The target is holo-[acyl-carrier-protein] synthase from Bacillales, the enzyme that attaches the phosphopantetheine arm to acyl carrier protein. The binding site spans helices and neighboring loops, where hydrophobic side chains lie among many lysines and arginines.

Target sequence: MIIGTGIDLIELDRIEKLLYKKKFIERILTKMEQEAFYNKGSEQRKKEFLAGRFAAKEAYAKATGLGIGQYLSWQDIEILNDGTGKPIINVKADHRIHLSITHTKKYAAATVTIESLSG

The binder, a 122-residue nanobody, starts as: QVQLQESGGGLVQAGDSLRLSCTTSGSISSIFSVGWFRQAPGEEREFGASIDFDGDTEYADSVKGRFTISRDNAKNTVYLQMNSLKAEDTAVYYCAAKLGPKPNTAENYNYWGQGTQVTVSS

This is the structural model for those sequences.
Amino acid sequence: MIIGTGIDLIELDRIEKLLYKKKFIERILTKMEQEAFYNKGSEQRKKEFLAGRFAAKEAYAKATGLGIGQYLSWQDIEILNDGTGKPIINVKADHRIHLSITHTKKYAAATVTIESLSG
Amino acid sequence: QVQLQESGGGLVQAGDSLRLSCTTSGSISSIFSVGWFRQAPGEEREFGASIDFDGDTEYADSVKGRFTISRDNAKNTVYLQMNSLKAEDTAVYYCAAKLGPKPNTAENYNYWGQGTQVTVSS
């Protein structure tokens, strides 16, 4: 049973201004995500990665109904790739979480659907 | 959750100055920027000014040069210094918090204060 959905959209130009703002990167990305971010081979790839992760975390927060705040922080949401390269949300929940991330030249977008494991 | 409380509103004469304060509490480490919006009777909330976590500011054209936003990190307080006030600046002023680098429109601000009335008589 689907118990929540979320979508988020972010302008890449806004993320581009923040690519070298260490405080922002450390606020949004987990240590594992930062490692992946810094290992990207170009600024374009870094921008897409950061924008995509930001949008994904916002979409997840919306899908939970909590929003980022007291009960859910940026650091509680970790998005890593599986063996096929698919982004997977790694959170401590008894739910199945479906994530999709896409980019255009101007935007990154993410959708999240949360599914109850008992249904 | 983030809580915001405005203070410093009141009645002033045109040409006067007024300083608003916005005290933040709760999950303040999640705040990307604090912004000031205003709402005149019968109007939608209008962006005025914002200050982000790194100290960068943005102003609406209607207040640029007259309003200055600043922050005291020790007090978790954001200030709006309003100079050369005009009758058209009369509004309820709200402070609000945004959690990411989204445009400065009301729908992108996640937490809001209760508002403080500013009235500028001519």

Numbering is sequential along each chain, not by an antibody scheme. All structures, and all verdicts on whether binding rises, falls or holds, come from computation rather than measurement.

At the start, the binder's Phe32 (CDR1), Phe53 (CDR2) and Pro101 (CDR3) pack against target Leu18 and Phe24, while its Asp54 and Asp56 pair with target Lys21. Each variant is made from the running best and compared with it. Substitutions are always in the binder.

## Variant 1: position 30

What does Ser30→Gly do in CDR1, where the serine only grazes target Arg27, Ile68, Gly69 and Trp74?

Predicted binding is about the same, so the starting design stays. Glycine keeps just a faint contact with target Arg27, suggesting that the serine side chain contributes little.

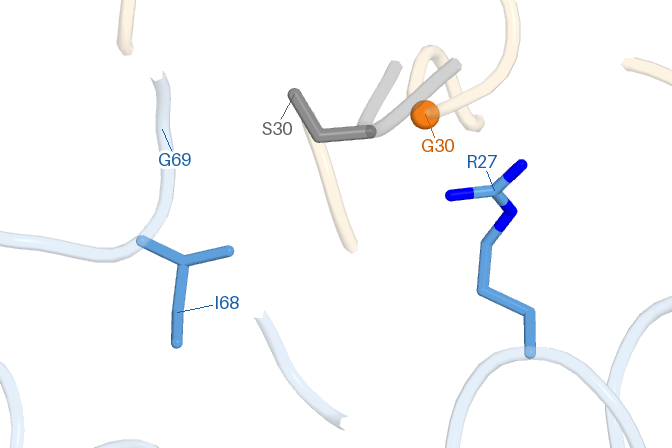
Ser30→Gly near target Arg27, Ile68 and Gly69, with the old side chain gray, the new one orange and target residues blue. Dashes in these pictures mark polar contacts in a single prediction; the text counts only contacts that most of the models share.

## Variant 2: a charge in CDR1

What if that same lightly touching serine becomes an acid, through Ser30→Asp?

This variant ranks better and becomes the running best. Asp30 only brushes target Arg27, and binder Phe53 loses its packing on target Lys23. No salt bridge appears at position 30, but a negative charge plausibly suits this positive surface.

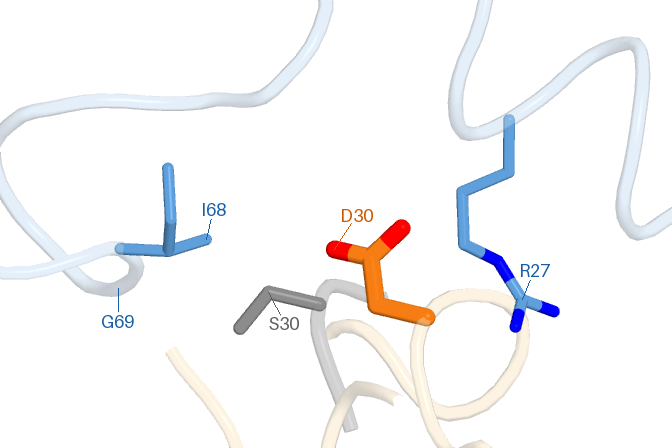
Ser30→Asp beside target Arg27, Ile68 and Gly69.

## Variant 3: positions 58, 102 and 109

How do Glu58→Asn in CDR2 and Lys102→Arg and Tyr109→Ile in CDR3 fare together? The binder's Glu58 and Tyr109 have no steady contacts. Its Lys102 forms a salt bridge with target Asp8, packs on target Phe54 and lies near the like charge of target Lys62.

The combination ranks worse and is dropped. No reliable binding pose emerges, so contacts cannot show which substitution is responsible.

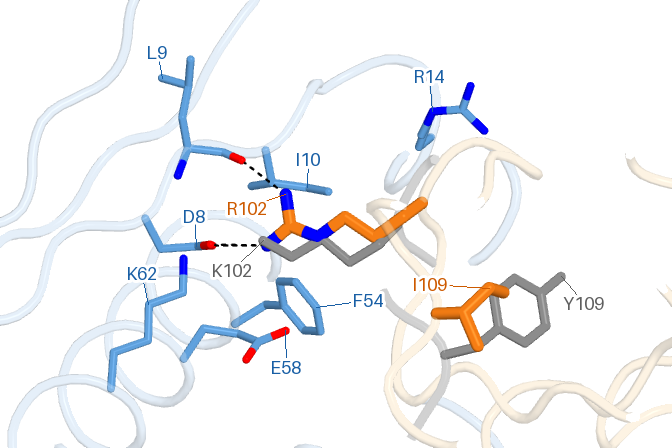
Lys102→Arg and Tyr109→Ile, with target Asp8, Phe54 and Lys62 among the residues drawn.

## Variant 4: positions 32, 98 and 102

What happens when Lys102→Arg comes with Phe32→Tyr and Lys98→Val? Phe32 packs on target Leu18 and Phe24, Lys98 in CDR3 has no steady partner, and Lys102 pairs with target Asp8.

The ranking hardly moves, and the running best stands. Tyr32 keeps the aromatic packing, and Val98 remains unengaged. Arg102 bridges target Asp8 and Glu58, hydrogen-bonds to the backbone of target Leu9 and packs on target Ile10. Gains and losses may be cancelling.

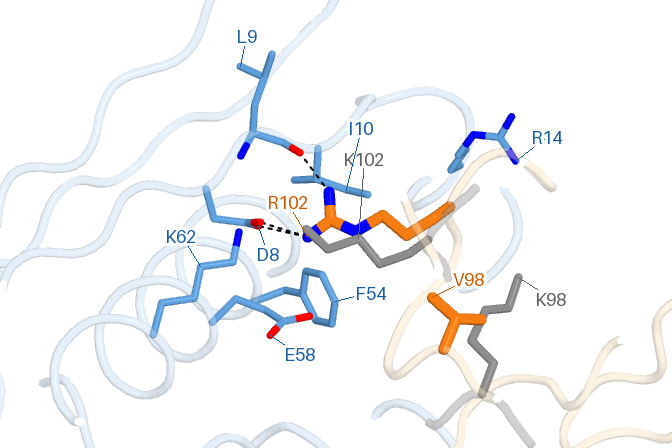
Lys102→Arg and Lys98→Val, shown with target Asp8, Leu9, Ile10 and Glu58.

## Variant 5: position 102

What does Lys102→Arg do alone, replacing the lysine that contacts target Asp8 and Phe54?

Predicted binding is weaker, and the lysine stays. Arginine again reaches target Asp8, Leu9, Ile10 and Glu58, but it leaves target Phe54 and still lies near target Lys62. Binder Phe53 also trades target Leu18 for Lys23. Lost hydrophobic packing may outweigh the polar gains, though the contacts do not settle this.

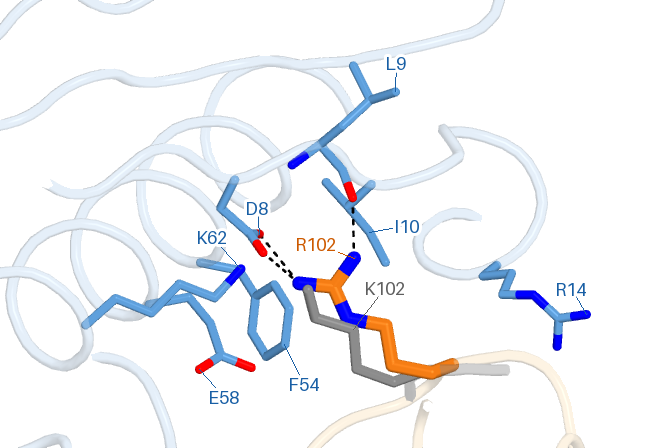
Lys102→Arg among target Asp8, Ile10, Phe54, Glu58 and Lys62.

## Variant 6: position 108

Does Asn108→Gln matter, at a CDR3 position with no steady target contact?

The variant ranks about level and is not kept. Glutamine finds no partner either, so lengthening the amide probably matters little, despite small contact gains elsewhere.

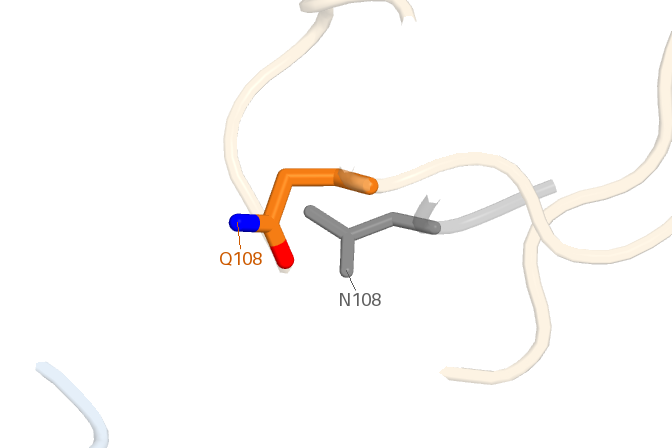
Asn108→Gln, with no target residue close enough to draw.

## Variant 7: positions 102 and 107

What comes of pairing Lys102→Arg with Glu107→Asp in CDR3? Lys102 touches target Asp8 and Phe54, while Glu107 has no lasting contact.

The pair ranks worse, yields no dependable pose and is set aside. Arginine alone already lowers the ranking in this design, so the aspartate need not be the cause.

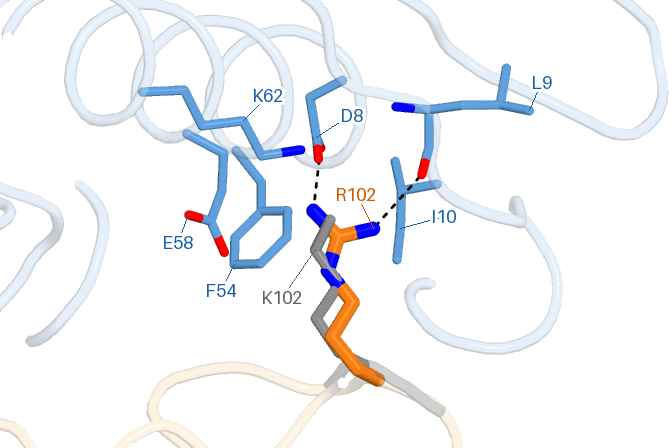
Lys102→Arg with target Asp8, Phe54, Glu58 and Lys62.

## Variant 8: positions 30, 99 and 103

How does the binder respond to Asp30→Gln, Leu99→Ser and Pro103→Trp? Asp30 grazes target Arg27, and in CDR3, Leu99 packs on target Ile68 and Pro103 on target Arg14.

Weaker binding is predicted, with no trustworthy pose, so none is retained. Removing a charge, shrinking a hydrophobic side chain and inserting a bulky ring could each contribute.

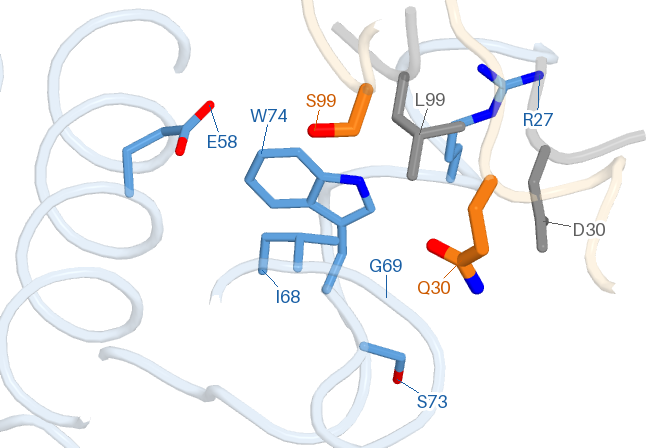
Leu99→Ser and Asp30→Gln, shown with target Arg27, Ile68 and Trp74.

## Variant 9: position 54

What is the effect of Asp54→Glu in CDR2, where the aspartate packs and forms a salt bridge with target Lys21?

Predicted binding is essentially unchanged, and Asp54 stays. Glutamate makes the same contacts, probably because the flexible lysine accommodates either length of acid.

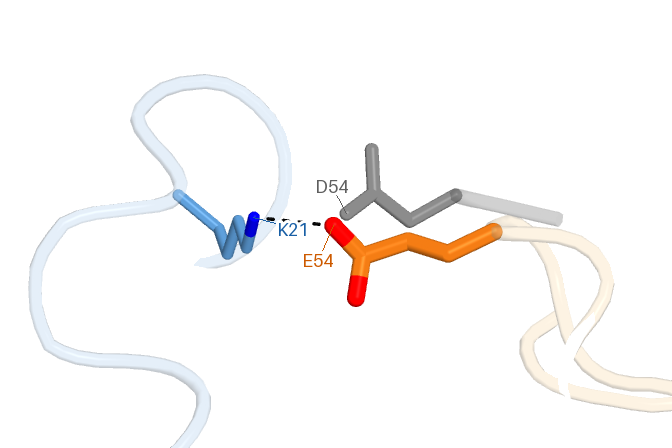
Asp54→Glu next to target Lys21.

## Variant 10: positions 34 and 109

What follows from Val34→Met in CDR1 together with Tyr109→Ile, when neither old residue steadily touches the target?

The pair ranks better, and both enter the running best. Met34 has no steady contact and Ile109 only skims target Ile68, but the pose shifts. Binder Asp52 and Asp54 now form salt bridges with target Lys17, and binder Phe53 packs against it. Asp54 leaves target Lys21, and binder Phe32 leaves target Leu18. The benefit is probably indirect, through how the loops sit, and cannot be assigned to either substitution.

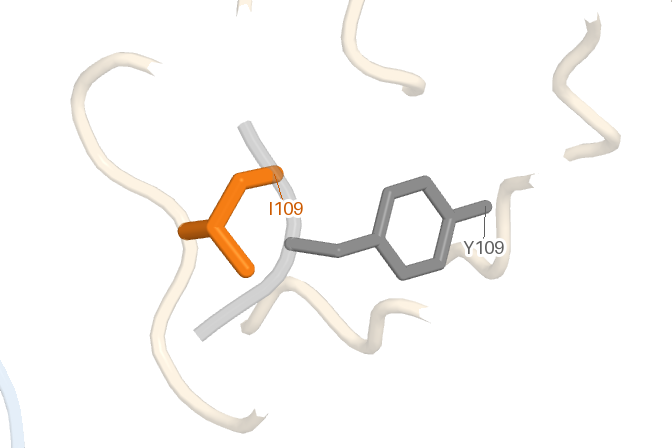
Tyr109→Ile, with no target residue near enough to be shown.

## Variant 11: positions 58, 98 and 102

In this shifted pose, what do Glu58→Asn, Lys98→Val and Lys102→Arg do? The binder's Glu58 now pairs with target Arg14, and its Lys98 with the target's own Glu58. Lys102 makes a backbone hydrogen bond to target Arg14, close to that residue's positive charge.

Predicted binding is far weaker, and the variant is discarded. No pose is placed with confidence. Removing the binder's charged partners for target Arg14 and Glu58 is a likely cause, though the individual effects are unresolved.

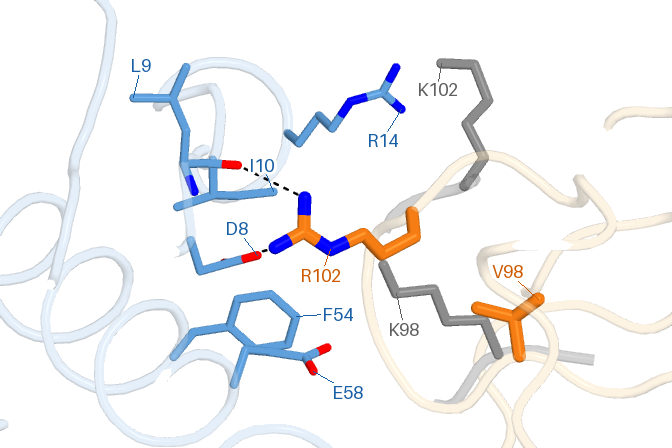
Lys102→Arg and Lys98→Val, with target Arg14, Phe54 and Glu58.

## Variant 12: positions 102 and 103

How does Lys102→Arg fare alongside Pro103→Ser? Lys102 has its backbone hydrogen bond to target Arg14, while Pro103 now lacks a steady contact.

This ranks worse and is not carried forward. The pose moves: Arg102 reaches target Asp8, Leu9, Ile10, Phe54 and Glu58, and Ser103 just touches target Arg14. Meanwhile, binder Asp52, Phe53 and Asp54 all let go of target Lys17, a loss that may outweigh the new contacts.

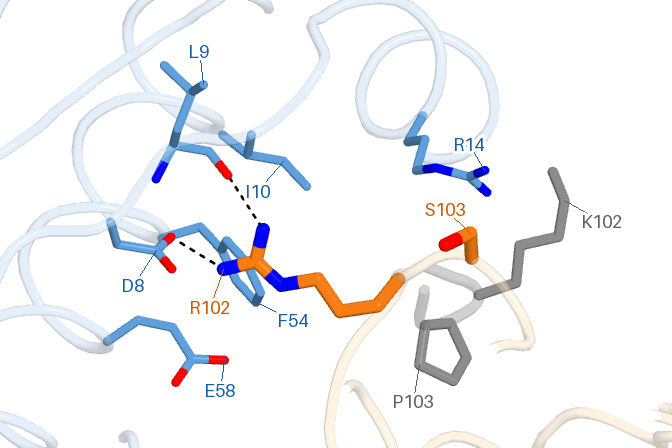
Lys102→Arg and Pro103→Ser among target Asp8, Ile10, Arg14, Phe54 and Glu58.

## Variant 13: positions 29, 102 and 103

What if Ser29→Leu in CDR1 joins Lys102→Arg and Pro103→Ser? Ser29 lightly touches target Lys23, Lys102 bonds to target Arg14, and Pro103 is unengaged.

Now predicted binding is stronger, and all three join the running best. Leu29 and Ser103 have no steady contacts, and Arg102 merely sits near the like charge of target Arg14. Elsewhere in CDR1, Ser27 and Asp30 gain backbone hydrogen bonds to target Lys23 and Lys21 respectively, and Phe32 packs on target Arg27. Binder Asp52 and Asp56 lose salt bridges to target Lys17.

Only Leu29 distinguishes this from the previous variant, so it makes the difference in this combination, perhaps by reshaping CDR1.

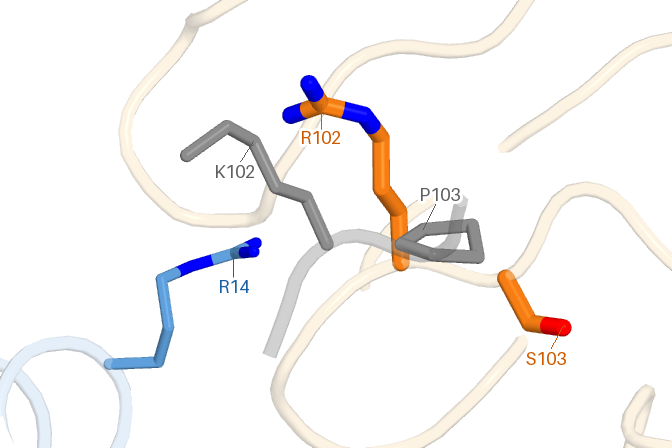
Lys102→Arg and Pro103→Ser beside target Arg14.

## Variant 14: position 56

Does Asp56→Gly have an effect in CDR2, now that the aspartate has no steady partner?

The two designs rank alike, and Asp56 is retained. Glycine makes no steady contact either, so this side chain appears dispensable in the current pose.

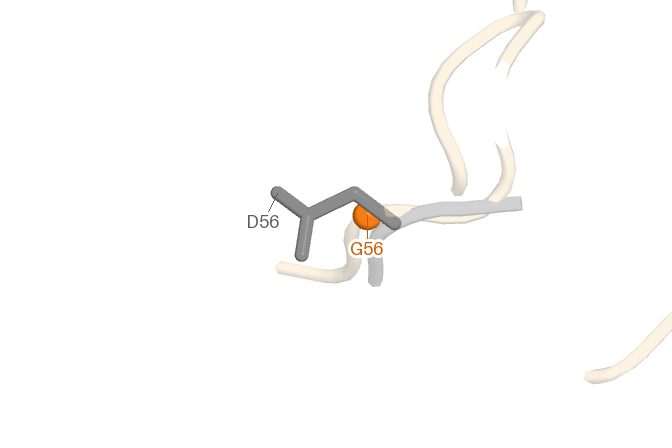
Asp56→Gly, with no target residue within drawing range.

## Variant 15: position 111

What does Tyr111→Ser do at the end of CDR3, where the ring packs on target Gly69?

It ranks better and becomes the running best. Serine has no steady target contact, so the contacts do not explain the gain. Possibly the smaller side chain lets CDR3 settle more comfortably.

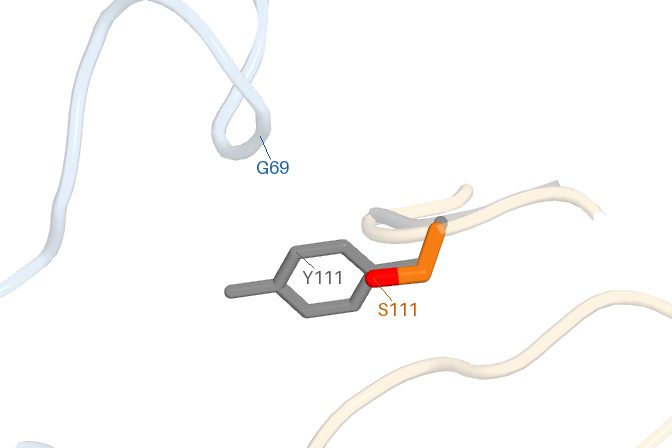
Tyr111→Ser near target Gly69.

## Variant 16: positions 98 and 111

What happens with Lys98→Val plus the reversal Ser111→Tyr? Lys98 forms a salt bridge with target Glu58, and Ser111 is unengaged.

The variant ranks far worse and is rejected. The binder adopts a different pose, with Val98 packing on target Arg14 and Tyr111 packing and hydrogen-bonding with target Glu58. Losing the salt bridge while restoring the bulky ring may make the previous arrangement unfavorable.

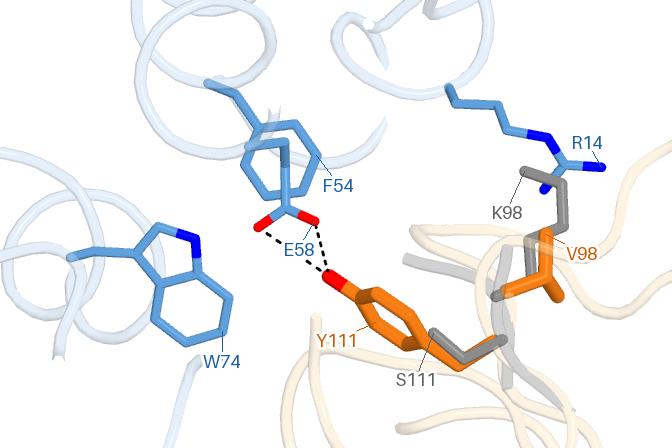
Lys98→Val and Ser111→Tyr, with the old binder laid onto the new pose, near target Arg14, Phe54, Glu58 and Trp74.

## Variant 17: position 98

What does Lys98→Val do by itself, replacing the lysine paired with target Glu58?

Predicted binding weakens, though less than with Tyr111 present, and Lys98 stays. Valine finds no steady partner and the pose shifts, parting binder Asp52 from target Arg14 and binder Asp54 from target Lys17. Lys98 probably anchors this pose. That fits variant 4, where it had no partner yet and a combination removing it ranked level.

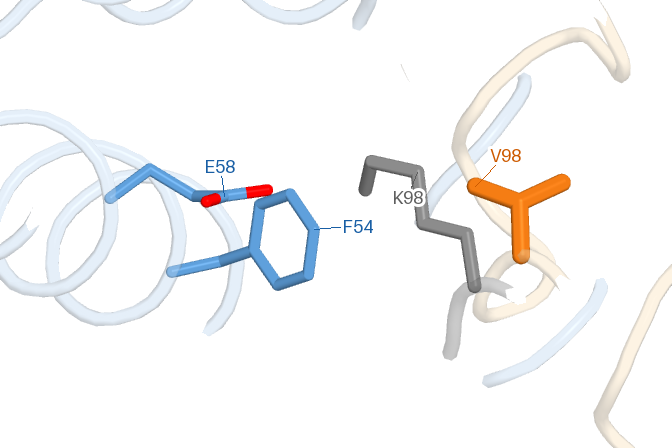
Lys98→Val near target Phe54 and Glu58.

## Variant 18: position 100

How does Gly100→Lys fare in CDR3, where the glycine lightly touches target Leu18 and Phe24?

Far weaker binding is predicted, with no credible pose, so the glycine remains. A long, charged side chain probably fits poorly against this hydrophobic patch, and the loop may also need glycine's flexibility.

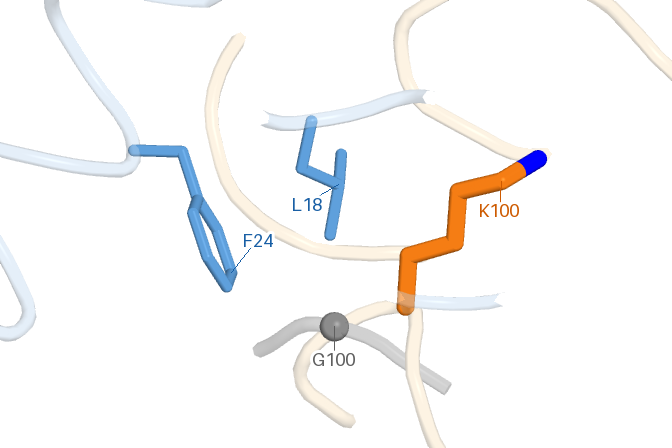
Gly100→Lys beside target Leu18 and Phe24.

## What this target wants

The overall best is variant 15, which carries Ser29→Leu, Ser30→Asp, Val34→Met, Lys102→Arg, Pro103→Ser, Tyr109→Ile and Tyr111→Ser. It ranks far better than the start, and its predicted interface is moderately confident.

Its sequence: QVQLQESGGGLVQAGDSLRLSCTTSGSILDIFSMGWFRQAPGEEREFGASIDFDGDTEYADSVKGRFTISRDNAKNTVYLQMNSLKAEDTAVYYCAAKLGPRSNTAENINSWGQGTQVTVSS

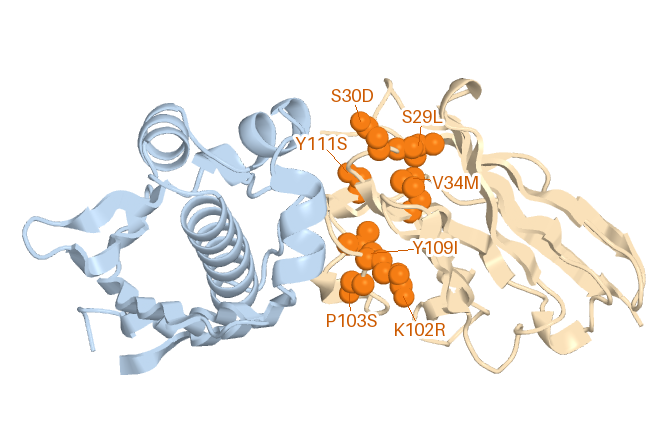
The whole final complex, with the target pale blue, the binder pale orange and side chains that differ from the start as orange spheres.

The predictions favor acids facing the target's basic residues: binder Asp30 with target Lys23, Asp52 with target Arg14, and Asp54 with target Arg14 and Lys17. Binder Lys98 supplies the opposite pairing, with target Glu58, and removing it alone weakens predicted binding.

Hydrophobic side chains carry the packing, although their individual roles are inferred mostly from contacts. Binder Leu99 rests on target Phe24, Arg27, Ile28 and Trp74, and Pro101 on target Arg14, Ile15 and Phe54. Binder Ile31 covers target Lys21, Lys23 and Phe24, Phe32 lies on target Arg27, and Phe53 on target Lys17 and Leu18.

The predictions also favor glycine at binder position 100, a small serine at 111, leucine at 29 alongside Arg102 and Ser103, and the Met34 and Ile109 pair. They argue against lysine at 100, valine at 98 in this pose, and choosing a side chain just for its extra contacts: no variant in which Arg102 reaches target Asp8 and Glu58 ranks better than the design it was made from.